# Designing a nanobody against a Bacillus phage portal protein

Target, the phage portal protein: MIYIINNHSIVYDKNYLTEDELENAWVIESIPKPENKVGFIPILCIDKDDKKIWYEYEEKPLTVEEKMKHLESENVQLGQQVSGLEIQLLQRDKDVELLGKTVTDLEIEVLKFQTGGTK

Starting nanobody, numbered sequentially: QVQLQESGGGLVQAGGSLRLSCAASGSTLSYSGMGWYRQAPGKEREFVATIYRSGSIRYADSVKGRFTISRDNAKNTVYLQMNSLKPEDTAVYYCAVIFNSSSPYRIRFIYWGQGTQVTVSS

Here is the predicted structure of the unmutated complex.
């Protein structure tokens, strides 16, 4: 037998109870088993006045280890993004350099055309 | 024992707002948190929102973004601001005081007020 008493406790042996606690105890045979929900912890909820017992489920907080694994994965992904951006910047630098040479070449050709063509 | 006095219920049109209040009094002030549950006709009482002494707040998915729970520690009073109300929110809203315990499961003892009717018309 299980004794649910007013000081917010569950007691399994009535010999640990005062007469007042026993008089006011809600006596039940067993506590229902919780549903298995992945990622959630069961919270046993007790309404002594209405004599109801049920479970509410709350998401498990991430452990320090789980938080570190998530951060490591994110760090790896960010590192890959940074490396990709660095490669793009190197390509842009080469493209800008090539454009600069092309503009210079075109300027020289225009100057030749302006001086030679008047001629 | 803890005594709870709810107020603020009433009739409101869909899209409207109500603010519920609940003051806790009595000989014990060691509770872990306060919150709100609701019960629509013919349905089981369901969780709405809880605010714990730590400041941690939880909401049911059905009310996230619409309801805000807050607390005045000096008055042992909890408030539920209910915005964008829907006919589905029609229920008796019960203030709850929560005492947490541990081992072998997390155990939550819950005490209710008398409830306040909230009716949301279309």
């Amino acid at each position: 037998m299980i004794y649910i008493i007013n000081n917010h406790s569950i007691v399994y042996d009535k010999n640990y109870l005062t007469e007042d606690e026993l008089e006011n105890a809600w006596v039940i045979e067993s506590i229902p088993k919780p549903e298995n929900k992945v990622g959630f912890i069961p919270i046993l909820c007790i309404d002594k006045d209405d004599k109801k017992i049920w479970y509410e489920y709350e998401e498990k907080p991430l452990t320090v280890e789980e938080k570190m694994k998530h951060l490591e994965s994110e760090n790896v992904q960010l590192g890959q993004q940074v490396s990709g951006l660095e490669i793009q910047l190197l390509q842009r630098d080469k493209d800008v350099e090539l454009l600069g040479k092309t503009v210079t070449d075109l300027e020289i050709e225009v100057l030749k055309f302006q001086t030679g063509g008047t001629k | 024992q803890v005594q709870l006095q709810e107020s603020g219920g009433g009739l409101v049109q869909a899209g409207g707002s109500l603010r519920l209040s609940c003051a806790a009094s009595g000989s014990t002030l060691s509770y872990s948190g306060m919150g709100w549950y609701r019960q629509a006709p013919g349905k089981e009482r369901e969780f709405v929102a809880t605010i714990y002494r730590s400041g941690s707040i939880r909401y049911a998915d059905s009310v996230k973004g619409r309801f805000t729970i807050s607390r005045d520690n000096a008055k042992n009073t909890v408030y539920l601001q209910m915005n964008s109300l829907k006919p589905e929110d029609t229920a008796v809203y019960y203030c709850a005081v929560i005492f947490n315990s541990s081992s072998p499961y997390r155990i939550r003892f819950i005490y209710w007020g008398q409830g306040t009717q909230v009716t949301v018309s279309s």

All structures and binding changes here are computed predictions, not measurements.

## Round 1: tyrosine 111 to tryptophan

Q: Would dropping tyrosine 111 to tryptophan from the panel mean missing a better binder?

A: No, predicted binding declines. Tyr111, in the binder's CDR3 loop, hydrogen-bonds to and rests against target His8. Tryptophan loses both contacts and only grazes target Asp49, suggesting that the larger ring fits poorly. The starting design remains the parent.

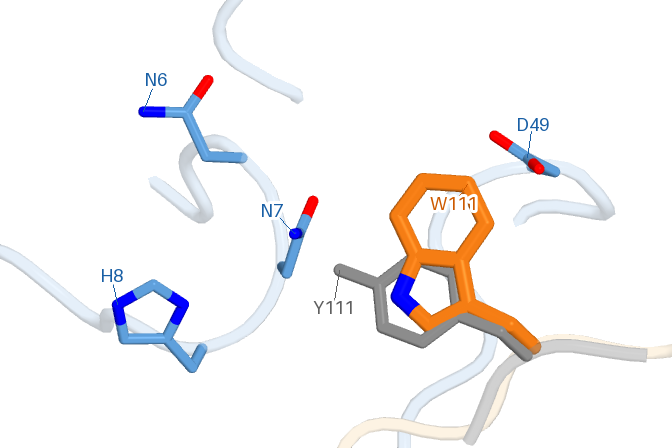
Tyrosine 111 to tryptophan near target His8 and Asp49, with the old side chain gray, the new one orange and target residues blue. These views use one predicted model apiece and draw its polar contacts as dashes; a bond that most other predictions lack is treated as absent in the text.

## Round 2: isoleucine 110 to phenylalanine

Q: Is isoleucine 110 to phenylalanine a good or bad idea for binding?

A: A good idea, as predicted affinity rises. Both residues at this CDR3 position lie against target Cys45 and Trp54 and share backbone hydrogen bonding with target Ile46. The partners are unchanged, but phenylalanine may cover this hydrophobic patch more fully. This design becomes the parent.

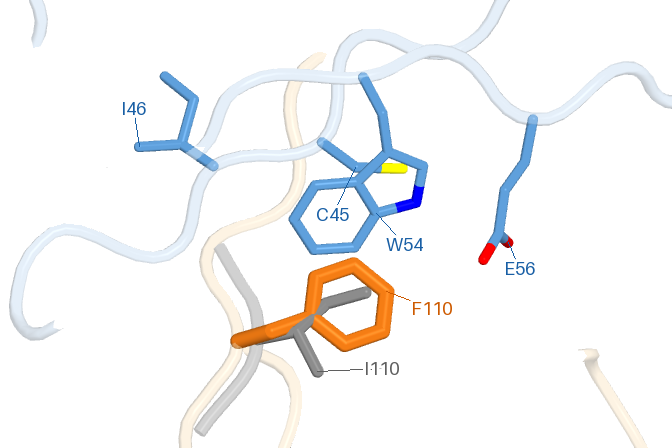
Isoleucine 110 to phenylalanine near target Cys45, Ile46 and Trp54, with the old binder laid onto the new pose.

## Round 3: threonine 28 to isoleucine, isoleucine 107 to valine

Q: Is threonine 28 to isoleucine with isoleucine 107 to valine positive, negative or null for affinity?

A: Positive, the model predicts. Position 28, in CDR1, makes no lasting target contact either way. In CDR3, Val107 keeps isoleucine's hydrophobic contacts with target Ile10, Leu44 and Ile46. Target Ile10 also gains a backbone hydrogen bond with binder Ser103 and packing from binder Pro104. The smaller valine may let the loop settle closer, but neither mutation is tested alone. Both pass into the new parent.

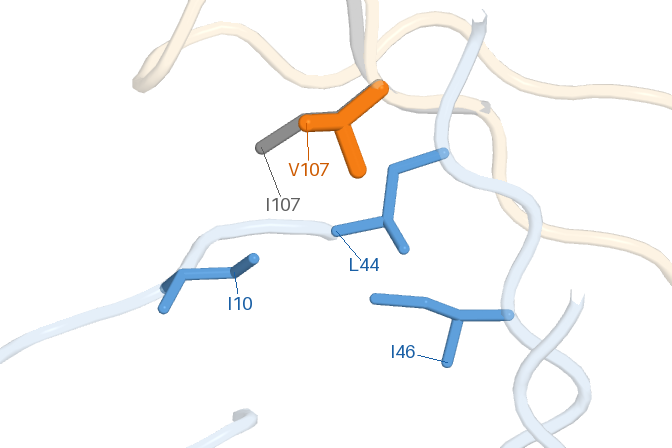
Isoleucine 107 to valine near target Ile10, Leu44 and Ile46.

## Round 4: tyrosine 111 to aspartate

Q: Briefly, what does tyrosine 111 to aspartate do to binding?

A: It severely impairs predicted binding. Aspartate keeps the hydrogen bond and packing with target His8, but puts a negative charge near target Asp49, which probably repels it. Binder Ser103 and Pro104 also lose target Ile10, and new salt bridges elsewhere do not compensate. The parent stays.

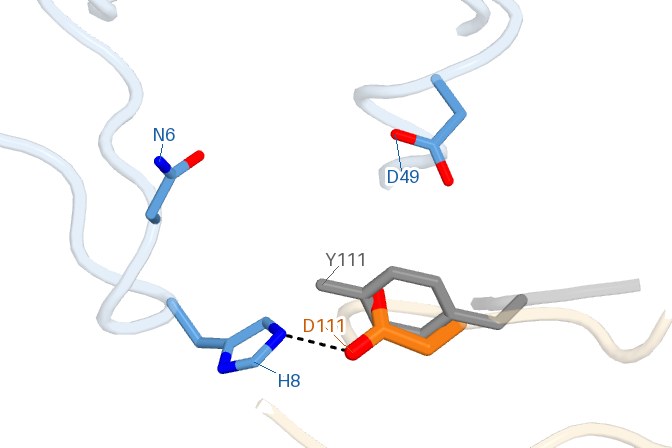
Tyrosine 111 to aspartate near target His8 and Asp49.

## Round 5: tyrosine 111 to isoleucine

Q: If I leave out tyrosine 111 to isoleucine, do I miss a better binder?

A: No, modelled binding falls steeply. Isoleucine has no ring or polar group to offer target His8 and merely brushes target Asn7. Binder Phe109 also loses target Ile4, hinting that the disturbance spreads along CDR3. Tyr111 is kept.

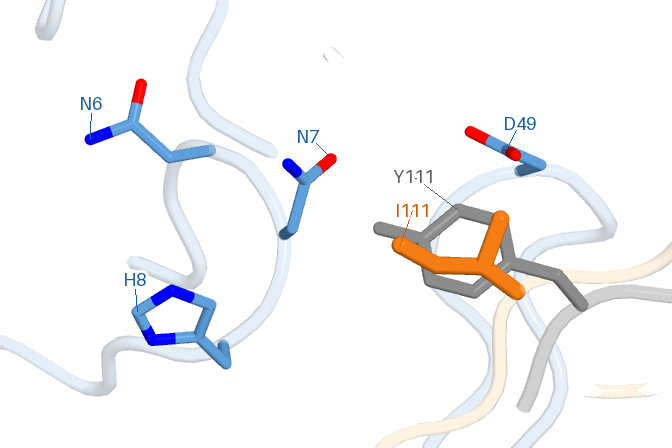
Tyrosine 111 to isoleucine near target Asn7 and His8.

## Round 6: arginine 106 to tyrosine

Q: How about arginine 106 to tyrosine: good idea or bad?

A: Neither, really; predicted binding holds steady. Like arginine, tyrosine at this CDR3 position lies across target Ile41 and Ile43 and hydrogen-bonds to target Leu44 backbone to backbone. Arginine seems to contribute its long carbon chain rather than its charge. The parent keeps Arg106.

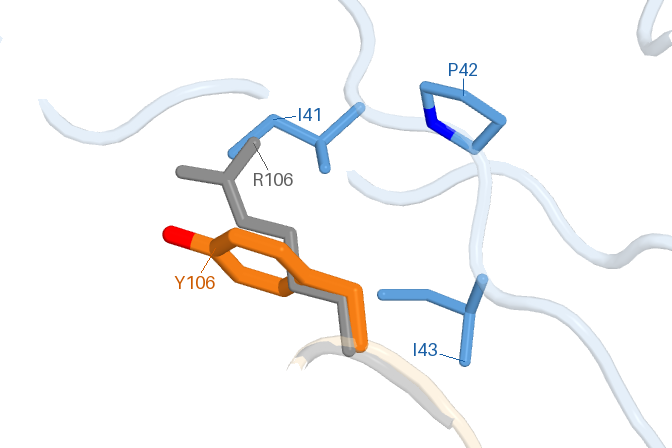
Arginine 106 to tyrosine near target Ile41 and Ile43.

## Round 7: serine 103 to tyrosine, arginine 106 to tyrosine

Q: How do serine 103 to tyrosine and arginine 106 to tyrosine rate together: positive, negative or null?

A: Most likely null for predicted affinity. Tyr106 again preserves arginine's contacts. In the same loop, Tyr103 gives up serine's backbone hydrogen bond with target Ile10 and only skims target Ser9 and Ile10. Neither mutation is adopted.

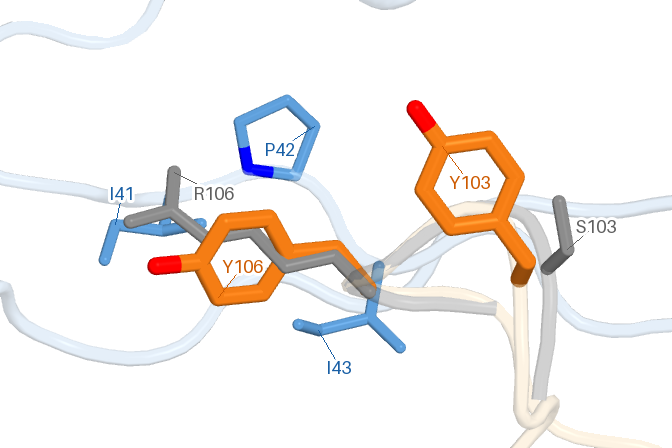
Arginine 106 to tyrosine, from the design also carrying serine 103 to tyrosine, near target Ile41 and Ile43.

## Round 8: arginine 106 to serine

Q: In short, how does arginine 106 to serine affect binding?

A: It weakens computed binding. The backbone hydrogen bonding with target Leu44 survives, but serine no longer reaches target Ile41 and Ile43. Since tyrosine is tolerated, the position appears to need enough bulk to cover those isoleucines. Arg106 stays.

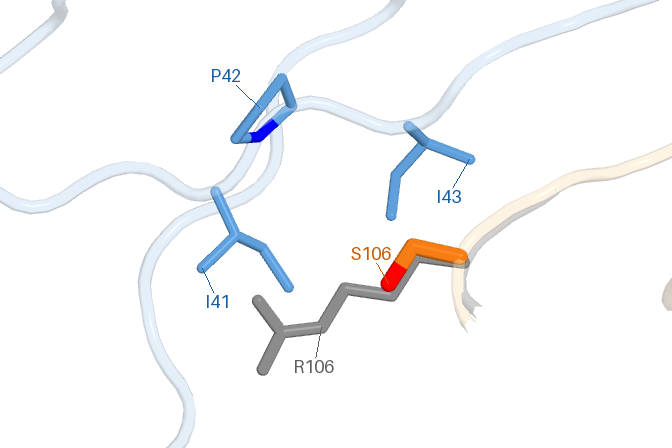
Arginine 106 to serine near target Ile41 and Ile43.

## Round 9: serine 103 to tyrosine

Q: Would skipping serine 103 to tyrosine on its own cost me a better binder?

A: No, it is predicted to bind about the same. The backbone hydrogen bond with target Ile10 again gives way to glancing contact with target Ser9 and Ile10. That bond therefore looks dispensable, and its loss alone is unlikely to explain declines in other rounds. The parent is unchanged.

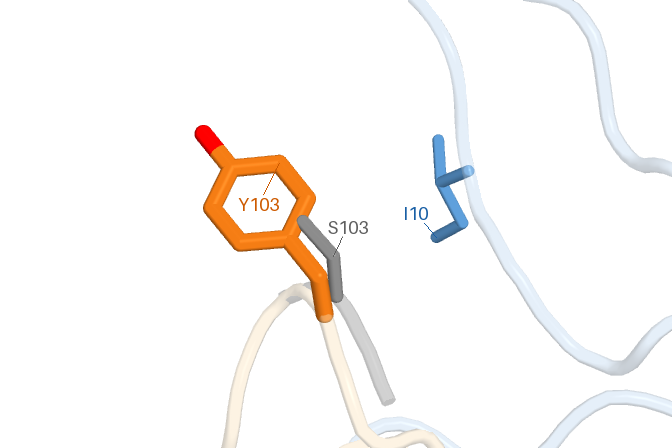
Serine 103 to tyrosine near target Ile10.

## Round 10: phenylalanine 109 to leucine

Q: Good or bad idea: phenylalanine 109 to leucine?

A: A bad idea, as predicted binding drops sharply. The parent's Phe109, in CDR3, nestles among target Ile4, His8, Ser9 and Ile46. The leucine design cannot be placed reliably, so its contacts are unknown. A smaller, non-aromatic side chain may leave this site underfilled. Phe109 is retained.

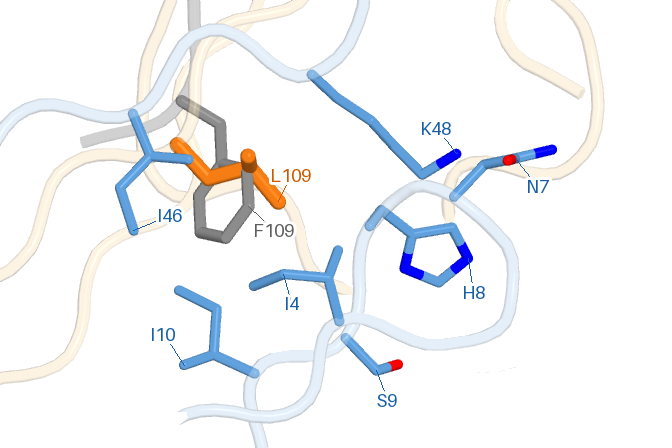
Phenylalanine 109 to leucine near target Ile4, His8, Ser9 and Ile46.

## Round 11: phenylalanine 99 to isoleucine, serine 101 to lysine

Q: Would you rate phenylalanine 99 to isoleucine plus serine 101 to lysine as positive, negative or null?

A: Negative for predicted affinity. Both positions are in CDR3. Ile99 touches target His8, as phenylalanine does, while Lys101 trades serine's hydrogen bond to the His8 backbone for packing. Binder Phe109 also loses target Ile4 and Ser9. These losses may outweigh binder Arg108's new salt bridge with target Glu56, though neither mutation can be singled out. The parent stands.

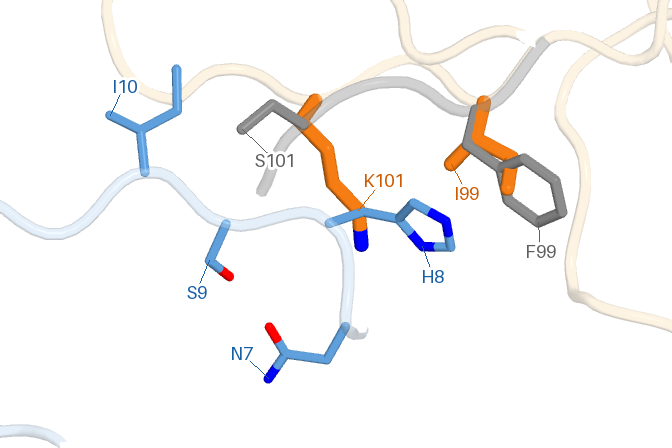
Phenylalanine 99 to isoleucine and serine 101 to lysine near target His8 and Ser9.

## Round 12: arginine 58 to asparagine, phenylalanine 109 to tyrosine

Q: Briefly, what do arginine 58 to asparagine and phenylalanine 109 to tyrosine do together?

A: They impair predicted binding. In CDR2, uncharged Asn58 loses arginine's salt bridge and packing with target Glu58. Tyr109 keeps target His8 and Ile46 and hydrogen-bonds to the backbone of target Ser9, but loses target Ile4. Binder Ser101 and Ser103 lose hydrogen bonds too. Either mutation could be responsible, and neither is kept.

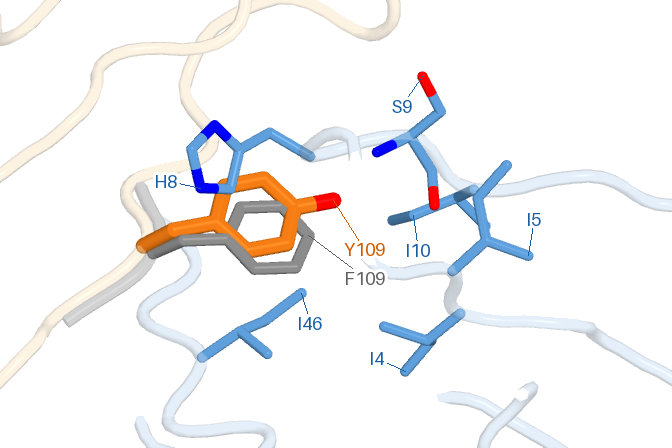
Phenylalanine 109 to tyrosine near target Ile4, His8, Ser9 and Ile46.

## Round 13: arginine 106 to phenylalanine

Q: Would I miss a better binder by dropping arginine 106 to phenylalanine?

A: No, expected binding is about the same. Phenylalanine preserves the packing with target Ile41 and Ile43 and the backbone bonding with target Leu44. Having neither charge nor hydroxyl, it supports the inference that nonpolar bulk is what counts here. The parent keeps Arg106.

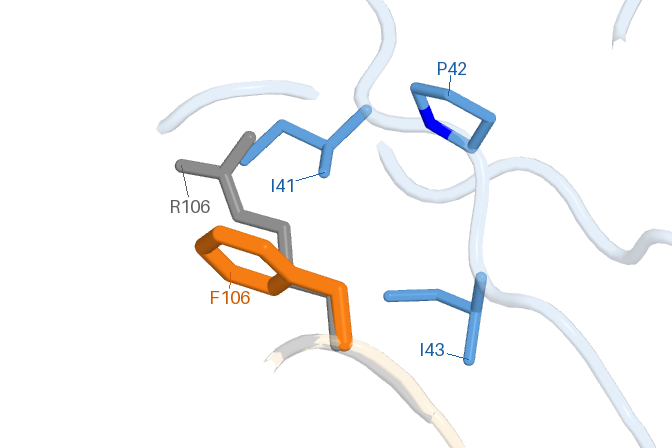
Arginine 106 to phenylalanine near target Ile41 and Ile43.

## Round 14: tyrosine 111 to leucine

Q: Is tyrosine 111 to leucine a good idea or a bad one?

A: A bad one; modelled binding is far weaker. Leucine loses both contacts with target His8 and scarcely reaches target Asn7 and Asp49. Binder Ser101 also loses its bond to His8, and gains elsewhere do not make up the difference. As with isoleucine, hydrophobicity alone seems insufficient. Tyr111 stays.

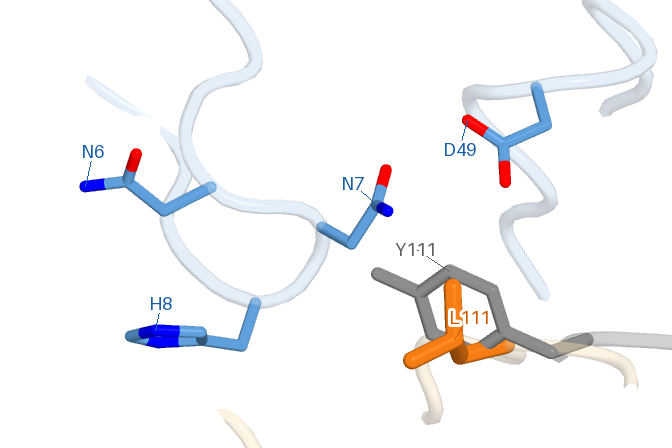
Tyrosine 111 to leucine near target Asn7, His8 and Asp49.

## Round 15: phenylalanine 109 to isoleucine

Q: Is phenylalanine 109 to isoleucine positive, negative or null for affinity?

A: Strongly negative, by prediction. Isoleucine holds target His8 and Ile46 but loses target Ile4 and Ser9, while binder Pro104 shifts from target Ile10 to Tyr12. Together with leucine, this suggests that the site needs the reach of a flat ring. The parent is retained.

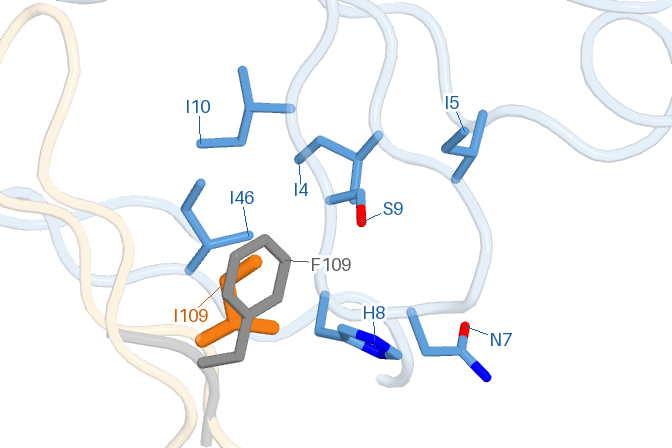
Phenylalanine 109 to isoleucine near target Ile4, His8, Ser9 and Ile46.

## The final design

The best design is the round 3 parent, combining threonine 28 to isoleucine, isoleucine 107 to valine and isoleucine 110 to phenylalanine. It is predicted to bind far better than the start, with moderate confidence in the modelled interface.

Final sequence: QVQLQESGGGLVQAGGSLRLSCAASGSILSYSGMGWYRQAPGKEREFVATIYRSGSIRYADSVKGRFTISRDNAKNTVYLQMNSLKPEDTAVYYCAVIFNSSSPYRVRFFYWGQGTQVTVSS

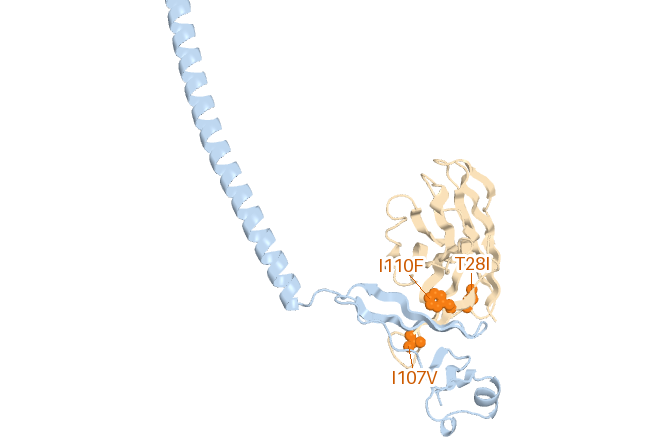
The whole final complex, with the target pale blue, the binder pale orange and side chains that differ from the start as orange spheres.

## What this target wants

The predictions favor a CDR3 that runs alongside a target strand, with binder positions 106, 108 and 110 making backbone hydrogen bonds to target Leu44 and Ile46.

On the binder, they favor phenylalanine at 109, reaching target Ile4 and Ile46, and tyrosine at 111, engaging target His8. Phenylalanine is preferred to isoleucine at 110, against target Cys45 and Trp54. Position 106 needs bulk over target Ile41 and Ile43, whether from arginine, tyrosine or phenylalanine. Valine fits at 107, though its own contribution is unresolved. Binder Arg58 and Arg108 form salt bridges with target Glu58, and framework Tyr37 and Trp112 hydrogen-bond to target Glu56 and Asp47, but none of these is tested alone.

The predictions argue against leucine or isoleucine at 109 and 111, tryptophan at 111, a negative charge near target Asp49, and a side chain as small as serine at 106.